Designing a minibinder for a bacterial single-stranded DNA-binding protein

The target is a single-stranded DNA-binding protein from the Terrabacteria group. Its site combines strands bearing hydrophobic and charged side chains with an acidic C-terminal tail.

Target sequence: MALCKVMIIGNLGADPEMRYTPSGRPVTELRVAVNQSTKNQQTGEWVEATDWFRVSIWGDRAERAAENLRKGIRVFVEGRFKTREYESRDGQKRTSLEITADSLVNLEKRTREEGEGEFAAAAAPARQPAGNGGNAPRGGFDDTELDDLPF

Starting design, an 83-residue helical minibinder: DDDMSDEEFQRRAKRFFRRLARRGLRRGYRNAMFLLEVLDSDDVGALPAFYRMAAVLLGKPGDMSDEEFRRRFRRFIRRLPHR

Computed backbone of the complex, before any changes:
Amino acid sequence: MALCKVMIIGNLGADPEMRYTPSGRPVTELRVAVNQSTKNQQTGEWVEATDWFRVSIWGDRAERAAENLRKGIRVFVEGRFKTREYESRDGQKRTSLEITADSLVNLEKRTREEGEGEFAAAAAPARQPAGNGGNAPRGGFDDTELDDLPF
Amino acid sequence: DDDMSDEEFQRRAKRFFRRLARRGLRRGYRNAMFLLEVLDSDDVGALPAFYRMAAVLLGKPGDMSDEEFRRRFRRFIRRLPHR
Repeated sequence: MALCKVMIIGNLGADPEMRYTPSGRPVTELRVAVNQSTKNQQTGEWVEATDWFRVSIWGDRAERAAENLRKGIRVFVEGRFKTREYESRDGQKRTSLEITADSLVNLEKRTREEGEGEFAAAAAPARQPAGNGGNAPRGGFDDTELDDLPF
Repeated sequence: DDDMSDEEFQRRAKRFFRRLARRGLRRGYRNAMFLLEVLDSDDVGALPAFYRMAAVLLGKPGDMSDEEFRRRFRRFIRRLPHR
């Protein structure tokens, strides 16, 4: 018995593609780009890489996904993961990263806000530890708060 | 004994993770950002997805049930100080 599940957050690199199997079962395929940074141990530089996942959505949700998602939309996906080897058109062996979706959540904001600009500002806190005693923990968030989690 | 609605839980949890992300704590920063993205979604699947993601990223013990995990997490969020 084996289990392989993954969770990803990424953006659609193309519009969804919906099709039907020979038995008439609907399936929608998403191409989801996941950007990650890794540190090159030899140079100390951070290198960005993109992993492309092929996400399949079966059954009743396939049609809604094809209608409601488009290129660029950000999603959360949880599902069963497998790799598949295939030969590309130029003859090279490639590995497909495939997820059969158990859950898909549309993460696009419906407000008028400029999401990417606001997240970038919020994601780059410039706050330094104040170090001159006494006024400290008004915010209350430090490593001990994470240690206080009840699990 | 949990009298906090799902909406109130989401509101308080968003405040907690927003504060955590803003302070830039090394261990929690990226996880807080991803959890916040899910909490901000209006999708009906967002809250169930949040709990599953939190169980993985925050380290739910393997012998703890999903129901017990949710109960403890909601209690923790409810008991956080207000600012």

All structures here are computed, and every statement about binding is a prediction drawn from a modeled interface, not a measurement. Each design is made from the running best, initially the starting design, and compared with it.

What do R19M and V38L do together? Binder Arg19, in helix 1, rests on target Phe141, while binder Val38, in helix 2, only grazes target Ile9, Phe76 and Leu107.

Result: The design is predicted to bind more tightly and becomes the running best. In a shifted pose, Met19 still meets target Phe141, and Leu38 packs against target Phe76, Val105 and Leu107. Leucine probably fills this hydrophobic patch better, though the pair cannot establish that.

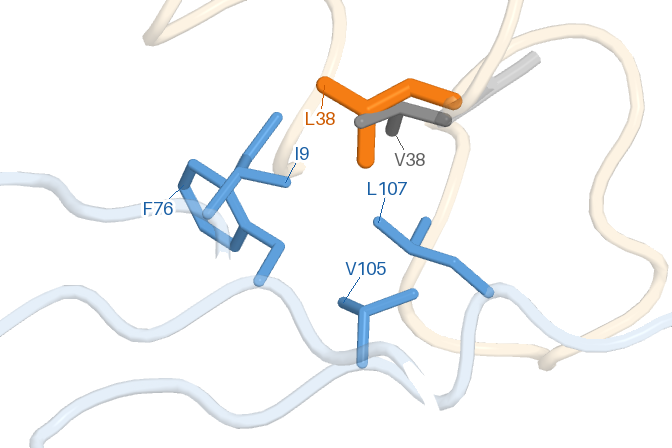
V38L beside target Ile9, Phe76, Val105 and Leu107, with the old side chain gray, the new one orange and target residues blue. Here and below, any dashes link polar atoms that lie close in one sampled model; the description keeps to bonds found in a majority of the models.

How does a design with E37P and D43L fare? Binder Glu37, in helix 2, forms a salt bridge with target Arg74. The binder's loop residue Asp43 touches target Val105 and hydrogen-bonds to the backbone of Asn106.

Result: Predicted affinity is far lower, and the binder cannot be placed reliably. Both polar side chains are gone, and proline may also distort the helix.

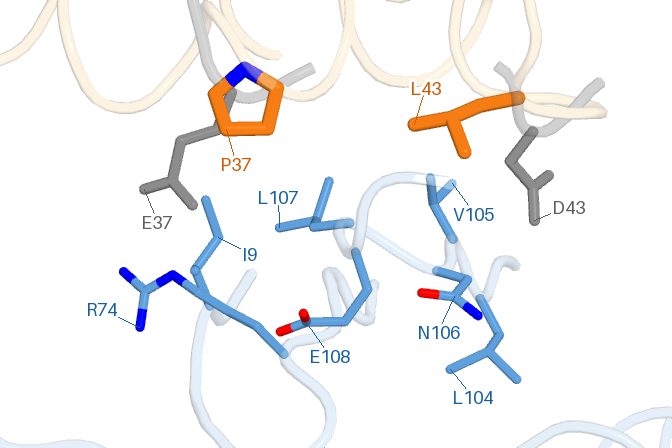
E37P and D43L laid onto the earlier pose, near target Arg74, Val105 and Asn106.

What follows from Y29N and F76R? Binder Tyr29, in helix 2, lies against target Arg127 and hydrogen-bonds to its backbone. The binder's own Phe76, in helix 4, contacts target Asp148, Leu149 and Pro150.

Result: The pair is predicted to weaken binding greatly, leaving no dependable pose. Losing either aromatic ring could be responsible.

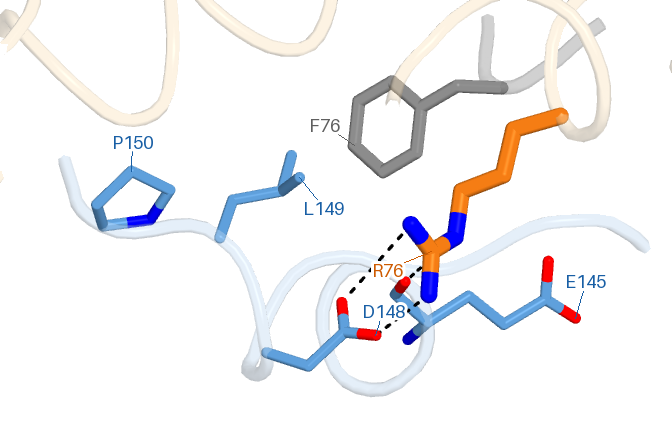
F76R with target Glu145, Asp148, Leu149 and Pro150.

What happens when G24A and G45D replace two glycines? Binder Gly24, in a loop, has no consistent target contact, and binder Gly45, in helix 3, brushes target Val105.

Result: The predicted effect is negative. The pose moves, with Ala24 meeting target Phe141 and Asp45 grazing target Leu104 and Val105. A charge beside hydrophobic residues may be costly, but the contacts offer no clear explanation.

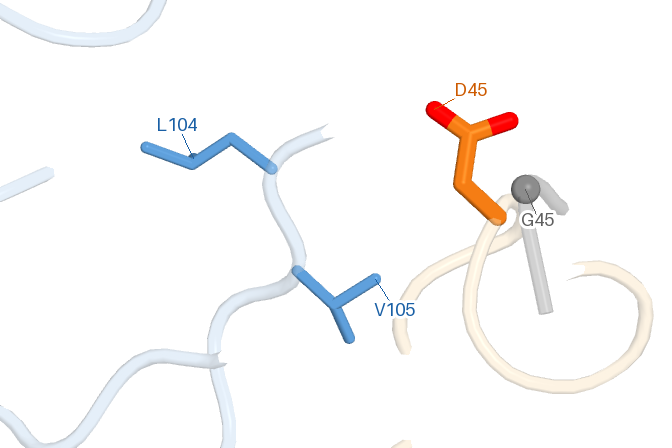
G45D near target Leu104 and Val105.

How do R52E and F73M affect the design? Binder Arg52, in helix 3, forms a salt bridge with target Glu78, close to target Lys5. Binder Phe73, in helix 4, sits against target Phe151.

Result: This design is predicted to bind much more weakly. Met73 keeps the Phe151 contact, whereas Glu52 puts a negative charge beside target Glu78. Repulsion is the likelier cause, although neither substitution is tested alone.

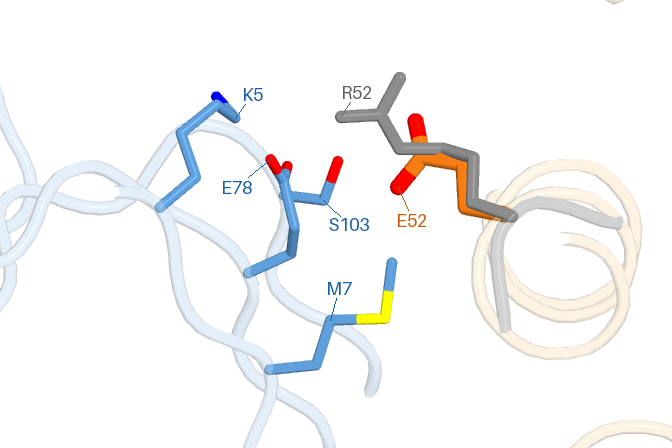
R52E among target Lys5, Met7, Glu78 and Ser103.

What comes of pairing E37G with F76I? Binder Glu37 pairs with target Arg74, and binder Phe76 lies along target Asp148, Leu149 and Pro150.

Result: The substitutions are predicted to be very harmful. In an altered pose, Gly37 only skims target Leu107, and Ile76 keeps target Asp148 and Leu149 but loses Pro150. Other contacts with target Asn106, Pro150 and Phe151 also go, suggesting a looser hold on both strands and tail.

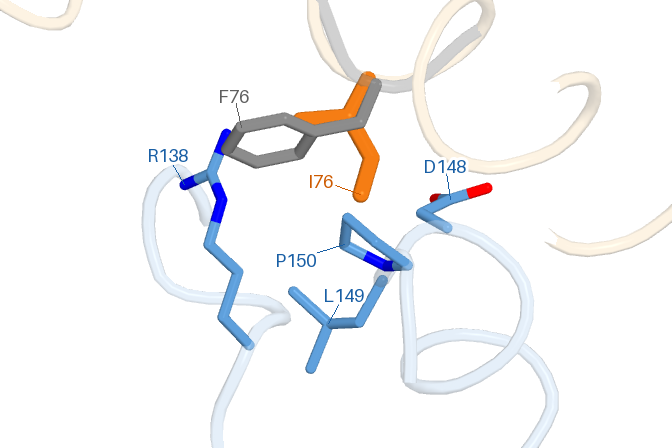
F76I near target Asp148, Leu149 and Pro150, with the old binder laid onto the new pose.

What if F76I comes with L38A instead? Binder Phe76 rests on the tail, while binder Leu38 covers target Phe76, Val105 and Leu107.

Result: Predicted affinity is much lower. Ala38 hardly reaches the strands, Ile76 has no lasting contact, and the binder repositions, losing its salt bridge to target Arg74. The smaller side chains probably leave both patches underfilled.

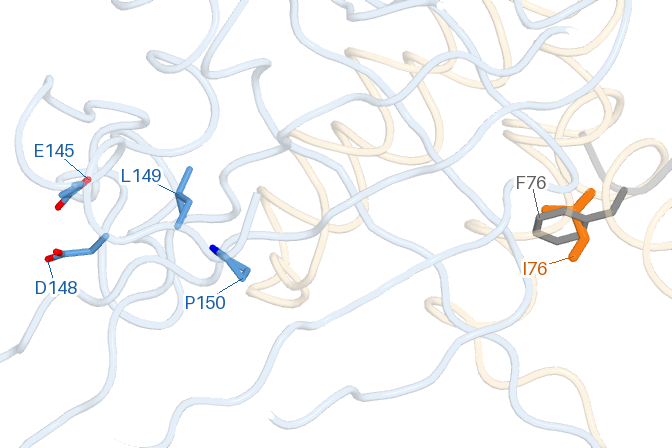
F76I with target Glu145, Asp148, Leu149 and Pro150.

What is the effect of E37M and L58G? Binder Glu37 is the partner of target Arg74, and binder Leu58, in helix 3, leans on target Phe151.

Result: The predicted effect is strongly negative, and the binder's placement is uncertain. Methionine cannot form the salt bridge and glycine has no side chain to pack, so either may contribute.

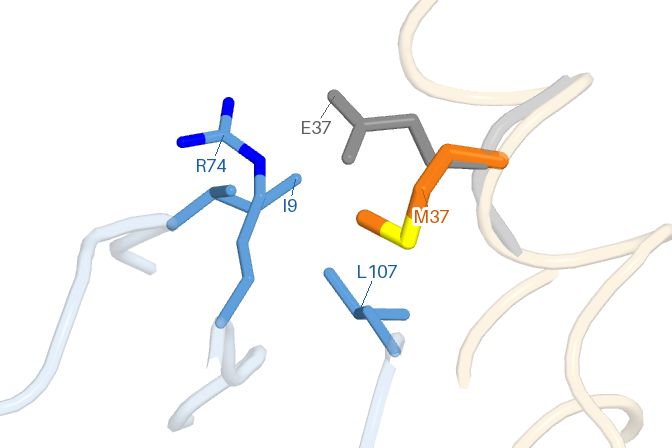
E37M laid onto the earlier pose, beside target Ile9, Arg74 and Leu107.

How does a design with M19R and L25G compare? Binder Met19 touches target Phe141, while the binder's loop residue Leu25 has no regular target partner.

Result: Predicted affinity is higher, and both substitutions enter the running best. Arg19 lightly touches target Glu145, and Gly25 grazes target Pro129 and Asp142. As the pose shifts, binder Phe16, Leu20 and Arg27 gain contacts with target Leu146, Asp143 and Gly140, respectively. Glycine may let the loop accommodate the tail, but its effect is not isolated.

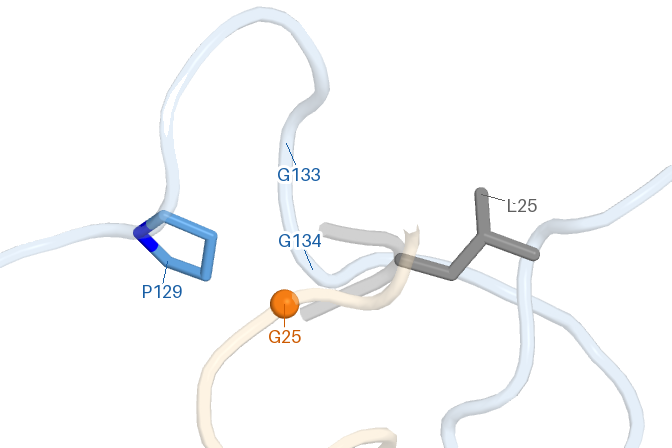
L25G near target Pro129, Gly133 and Gly134, with the old binder laid onto the new pose.

What does L38V do alone? Binder Leu38 now sits against target Phe76 and Leu107.

Result: Valine is predicted to weaken binding, so leucine stays. Val38 scarcely reaches target Leu107, the pose changes, and binder Arg27 and Gly28 lose contact with target Gly140. This supports the idea that the patch needs leucine's longer reach.

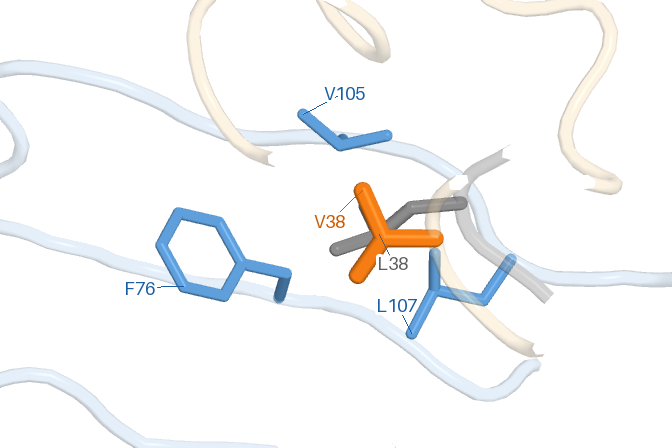
L38V facing target Phe76, Val105 and Leu107.

How does M53L change things? Binder Met53, in helix 3, contacts target Ile9 and Phe76.

Result: M53L is predicted to strengthen binding and joins the running best. Leu53 packs against target Met7 instead, and binder Asp42 loses contact with target Arg110. A less flexible hydrophobic side chain may fit the strands better, though the contacts alone do not explain the gain.

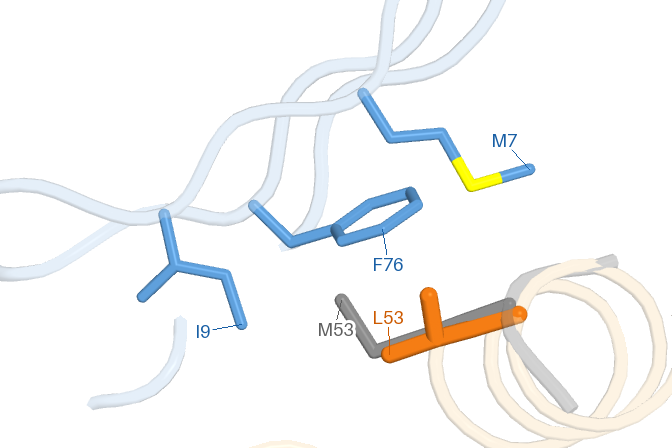
M53L with target Met7, Ile9 and Phe76.

What happens with R26Y and L53N? Binder Arg26, in helix 2, lies on target Trp46, and binder Leu53 on target Met7.

Result: The design is predicted to bind far more weakly, and no trustworthy pose emerges. Polar asparagine probably suits the hydrophobic surface poorly, but the tyrosine may share the blame.

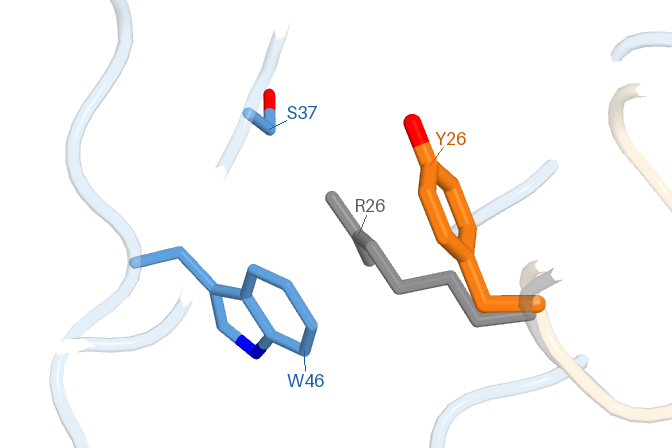
R26Y laid onto the earlier pose, near target Ser37 and Trp46.

What about S41Y with F76M? The binder's loop residue Ser41 hydrogen-bonds to the backbone of target Asn106, and binder Phe76 spans target Asp148 to Pro150.

Result: The pair is predicted to be severely harmful, with the complex too uncertain to show new contacts. Tyrosine may crowd the space serine occupies, and methionine may be a poor stand-in for the ring.

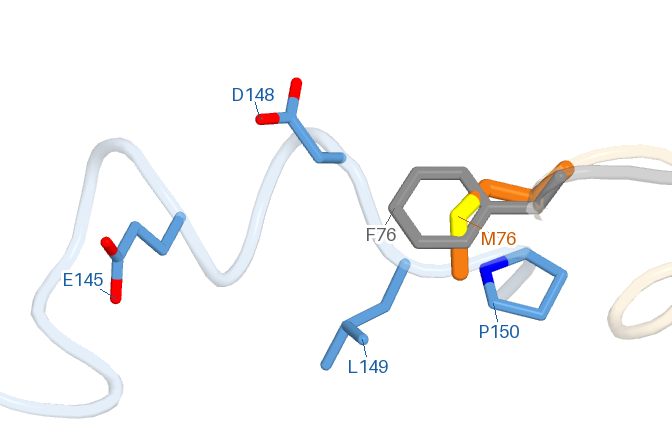
F76M with target Glu145, Asp148, Leu149 and Pro150.

What does R23M do? Binder Arg23, in helix 1, makes only glancing contact with target Asp142 and Asp143.

Result: Predicted affinity is about the same, and the running best stands. Met23 brushes target Asp142, and contacts elsewhere with target Lys109, Gly139 and Leu146 drop away. The charge at this position seems dispensable.

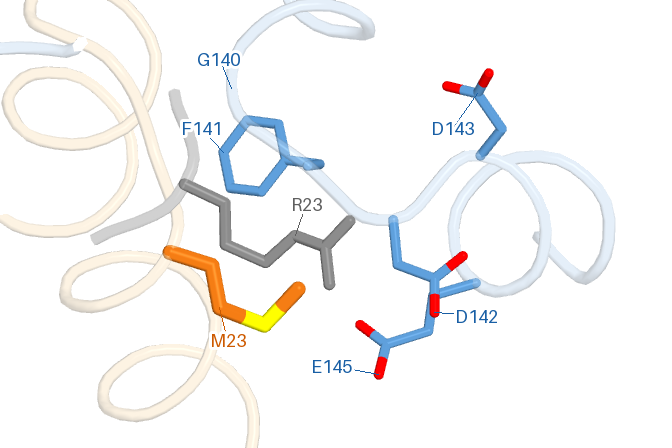
R23M near target Phe141, Asp142 and Asp143.

How does G59F fare? Binder Gly59 sits in a loop, just within reach of target Phe151.

Result: The substitution is predicted to be harmful. Phe59 still only grazes Phe151, while binder Arg19 loses a salt bridge to target Glu145, and binder Asn31 and Leu57 lose hydrogen bonds to the backbone of target Gly139. The loop may need a shape that glycine adopts more easily.

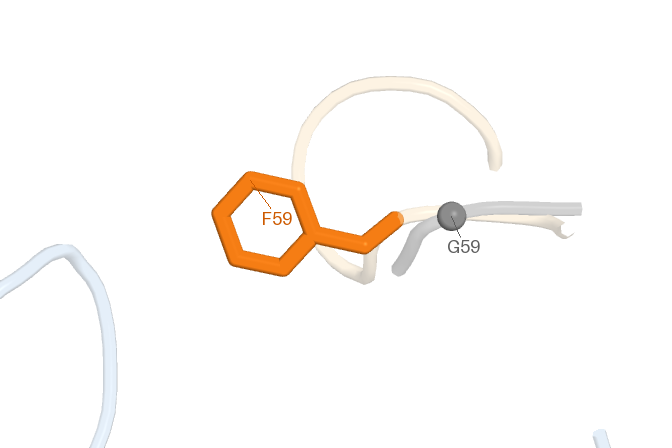
G59F, with no target residue close enough to be drawn.

What is the effect of R72L? Binder Arg72, in helix 4, rests on target Pro150 and hydrogen-bonds to its backbone.

Result: R72L is predicted to be harmless but no better, and is not kept. Leu72 retains the packing without the hydrogen bond, which suggests that the bond adds little.

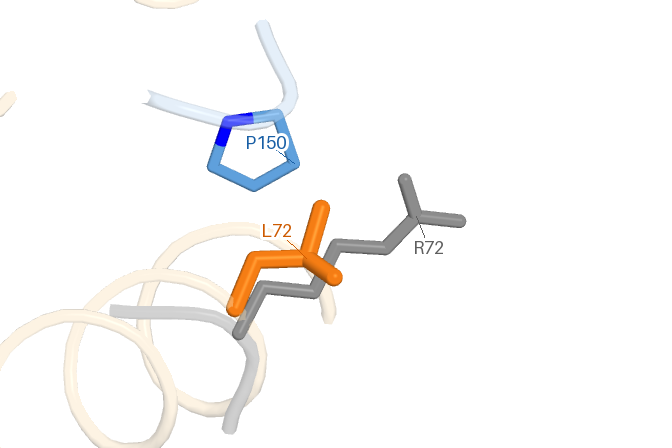
R72L beside target Pro150.

What follows from G24S? The binder's loop residue Gly24 has no persistent target contact.

Result: The predicted effect is roughly neutral, and glycine stays. Ser24 hydrogen-bonds to the backbone of target Asp142, perhaps merely replacing a bond to water.

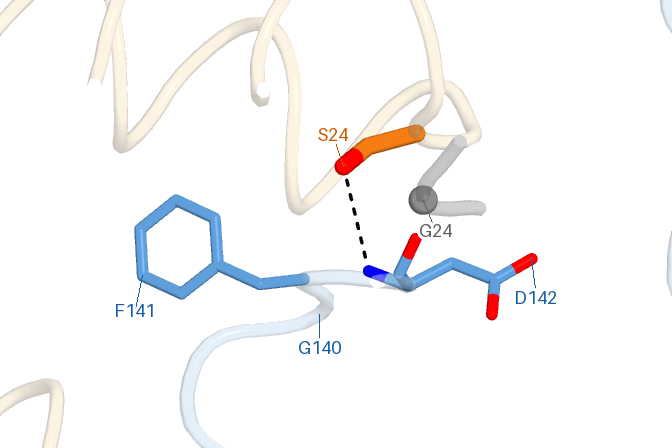
G24S near target Gly140, Phe141 and Asp142.

What happens with P61V? Binder Pro61, in the loop between helices 3 and 4, lies against target Phe151.

Result: Predicted affinity is far lower. Val61 makes no stable contact, and the pose rearranges, trading contacts with target Gly139 and Leu146 and the Glu145 salt bridge for others along the tail. Proline probably shapes the loop around Phe151.

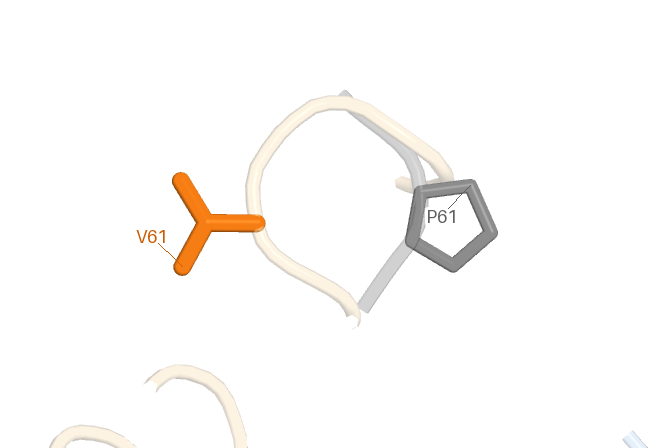
P61V, with the old binder laid onto the new pose and no target residue close enough to be drawn.

The best design overall carries L25G, V38L and M53L, with position 19 back at arginine, and is predicted to bind far more tightly than the starting design.

Its sequence: DDDMSDEEFQRRAKRFFRRLARRGGRRGYRNAMFLLELLDSDDVGALPAFYRLAAVLLGKPGDMSDEEFRRRFRRFIRRLPHR

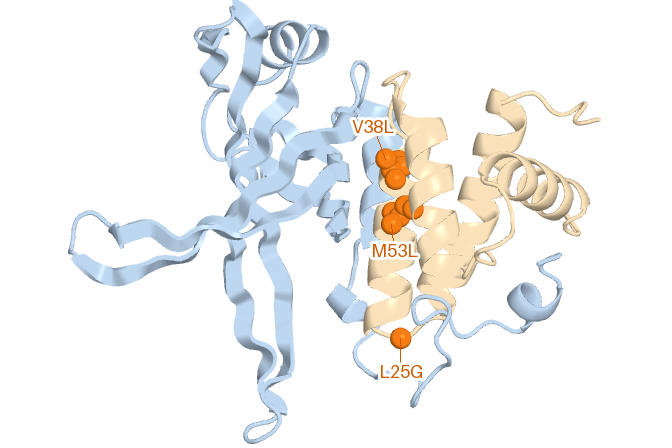
The whole final complex, with the target pale blue, the binder pale orange and side chains that differ from the start as orange spheres.

On the target's strands, the predictions favor leucine at binder position 38, against target Phe76, Val105 and Leu107, and at position 53, against target Met7. They also favor keeping binder Glu37 opposite target Arg74, binder Arg52 opposite target Glu78, and the small polar Ser41 and Asp43 beside target Asn106, although that evidence comes from paired substitutions.

Along the tail, they favor binder Pro61 and its hydrophobic neighbors around target Phe151, and glycine at binder position 59. Paired substitutions also point to glycine at binder position 25 and phenylalanine at 76, the latter against target Asp148 to Pro150. Binder positions 23, 24 and 72 tolerate methionine, serine and leucine, respectively. The predictions advise against shrinking the hydrophobic contacts or making them polar, removing the salt bridges to target Arg74 and Glu78, and replacing the binder's Gly59 or Pro61.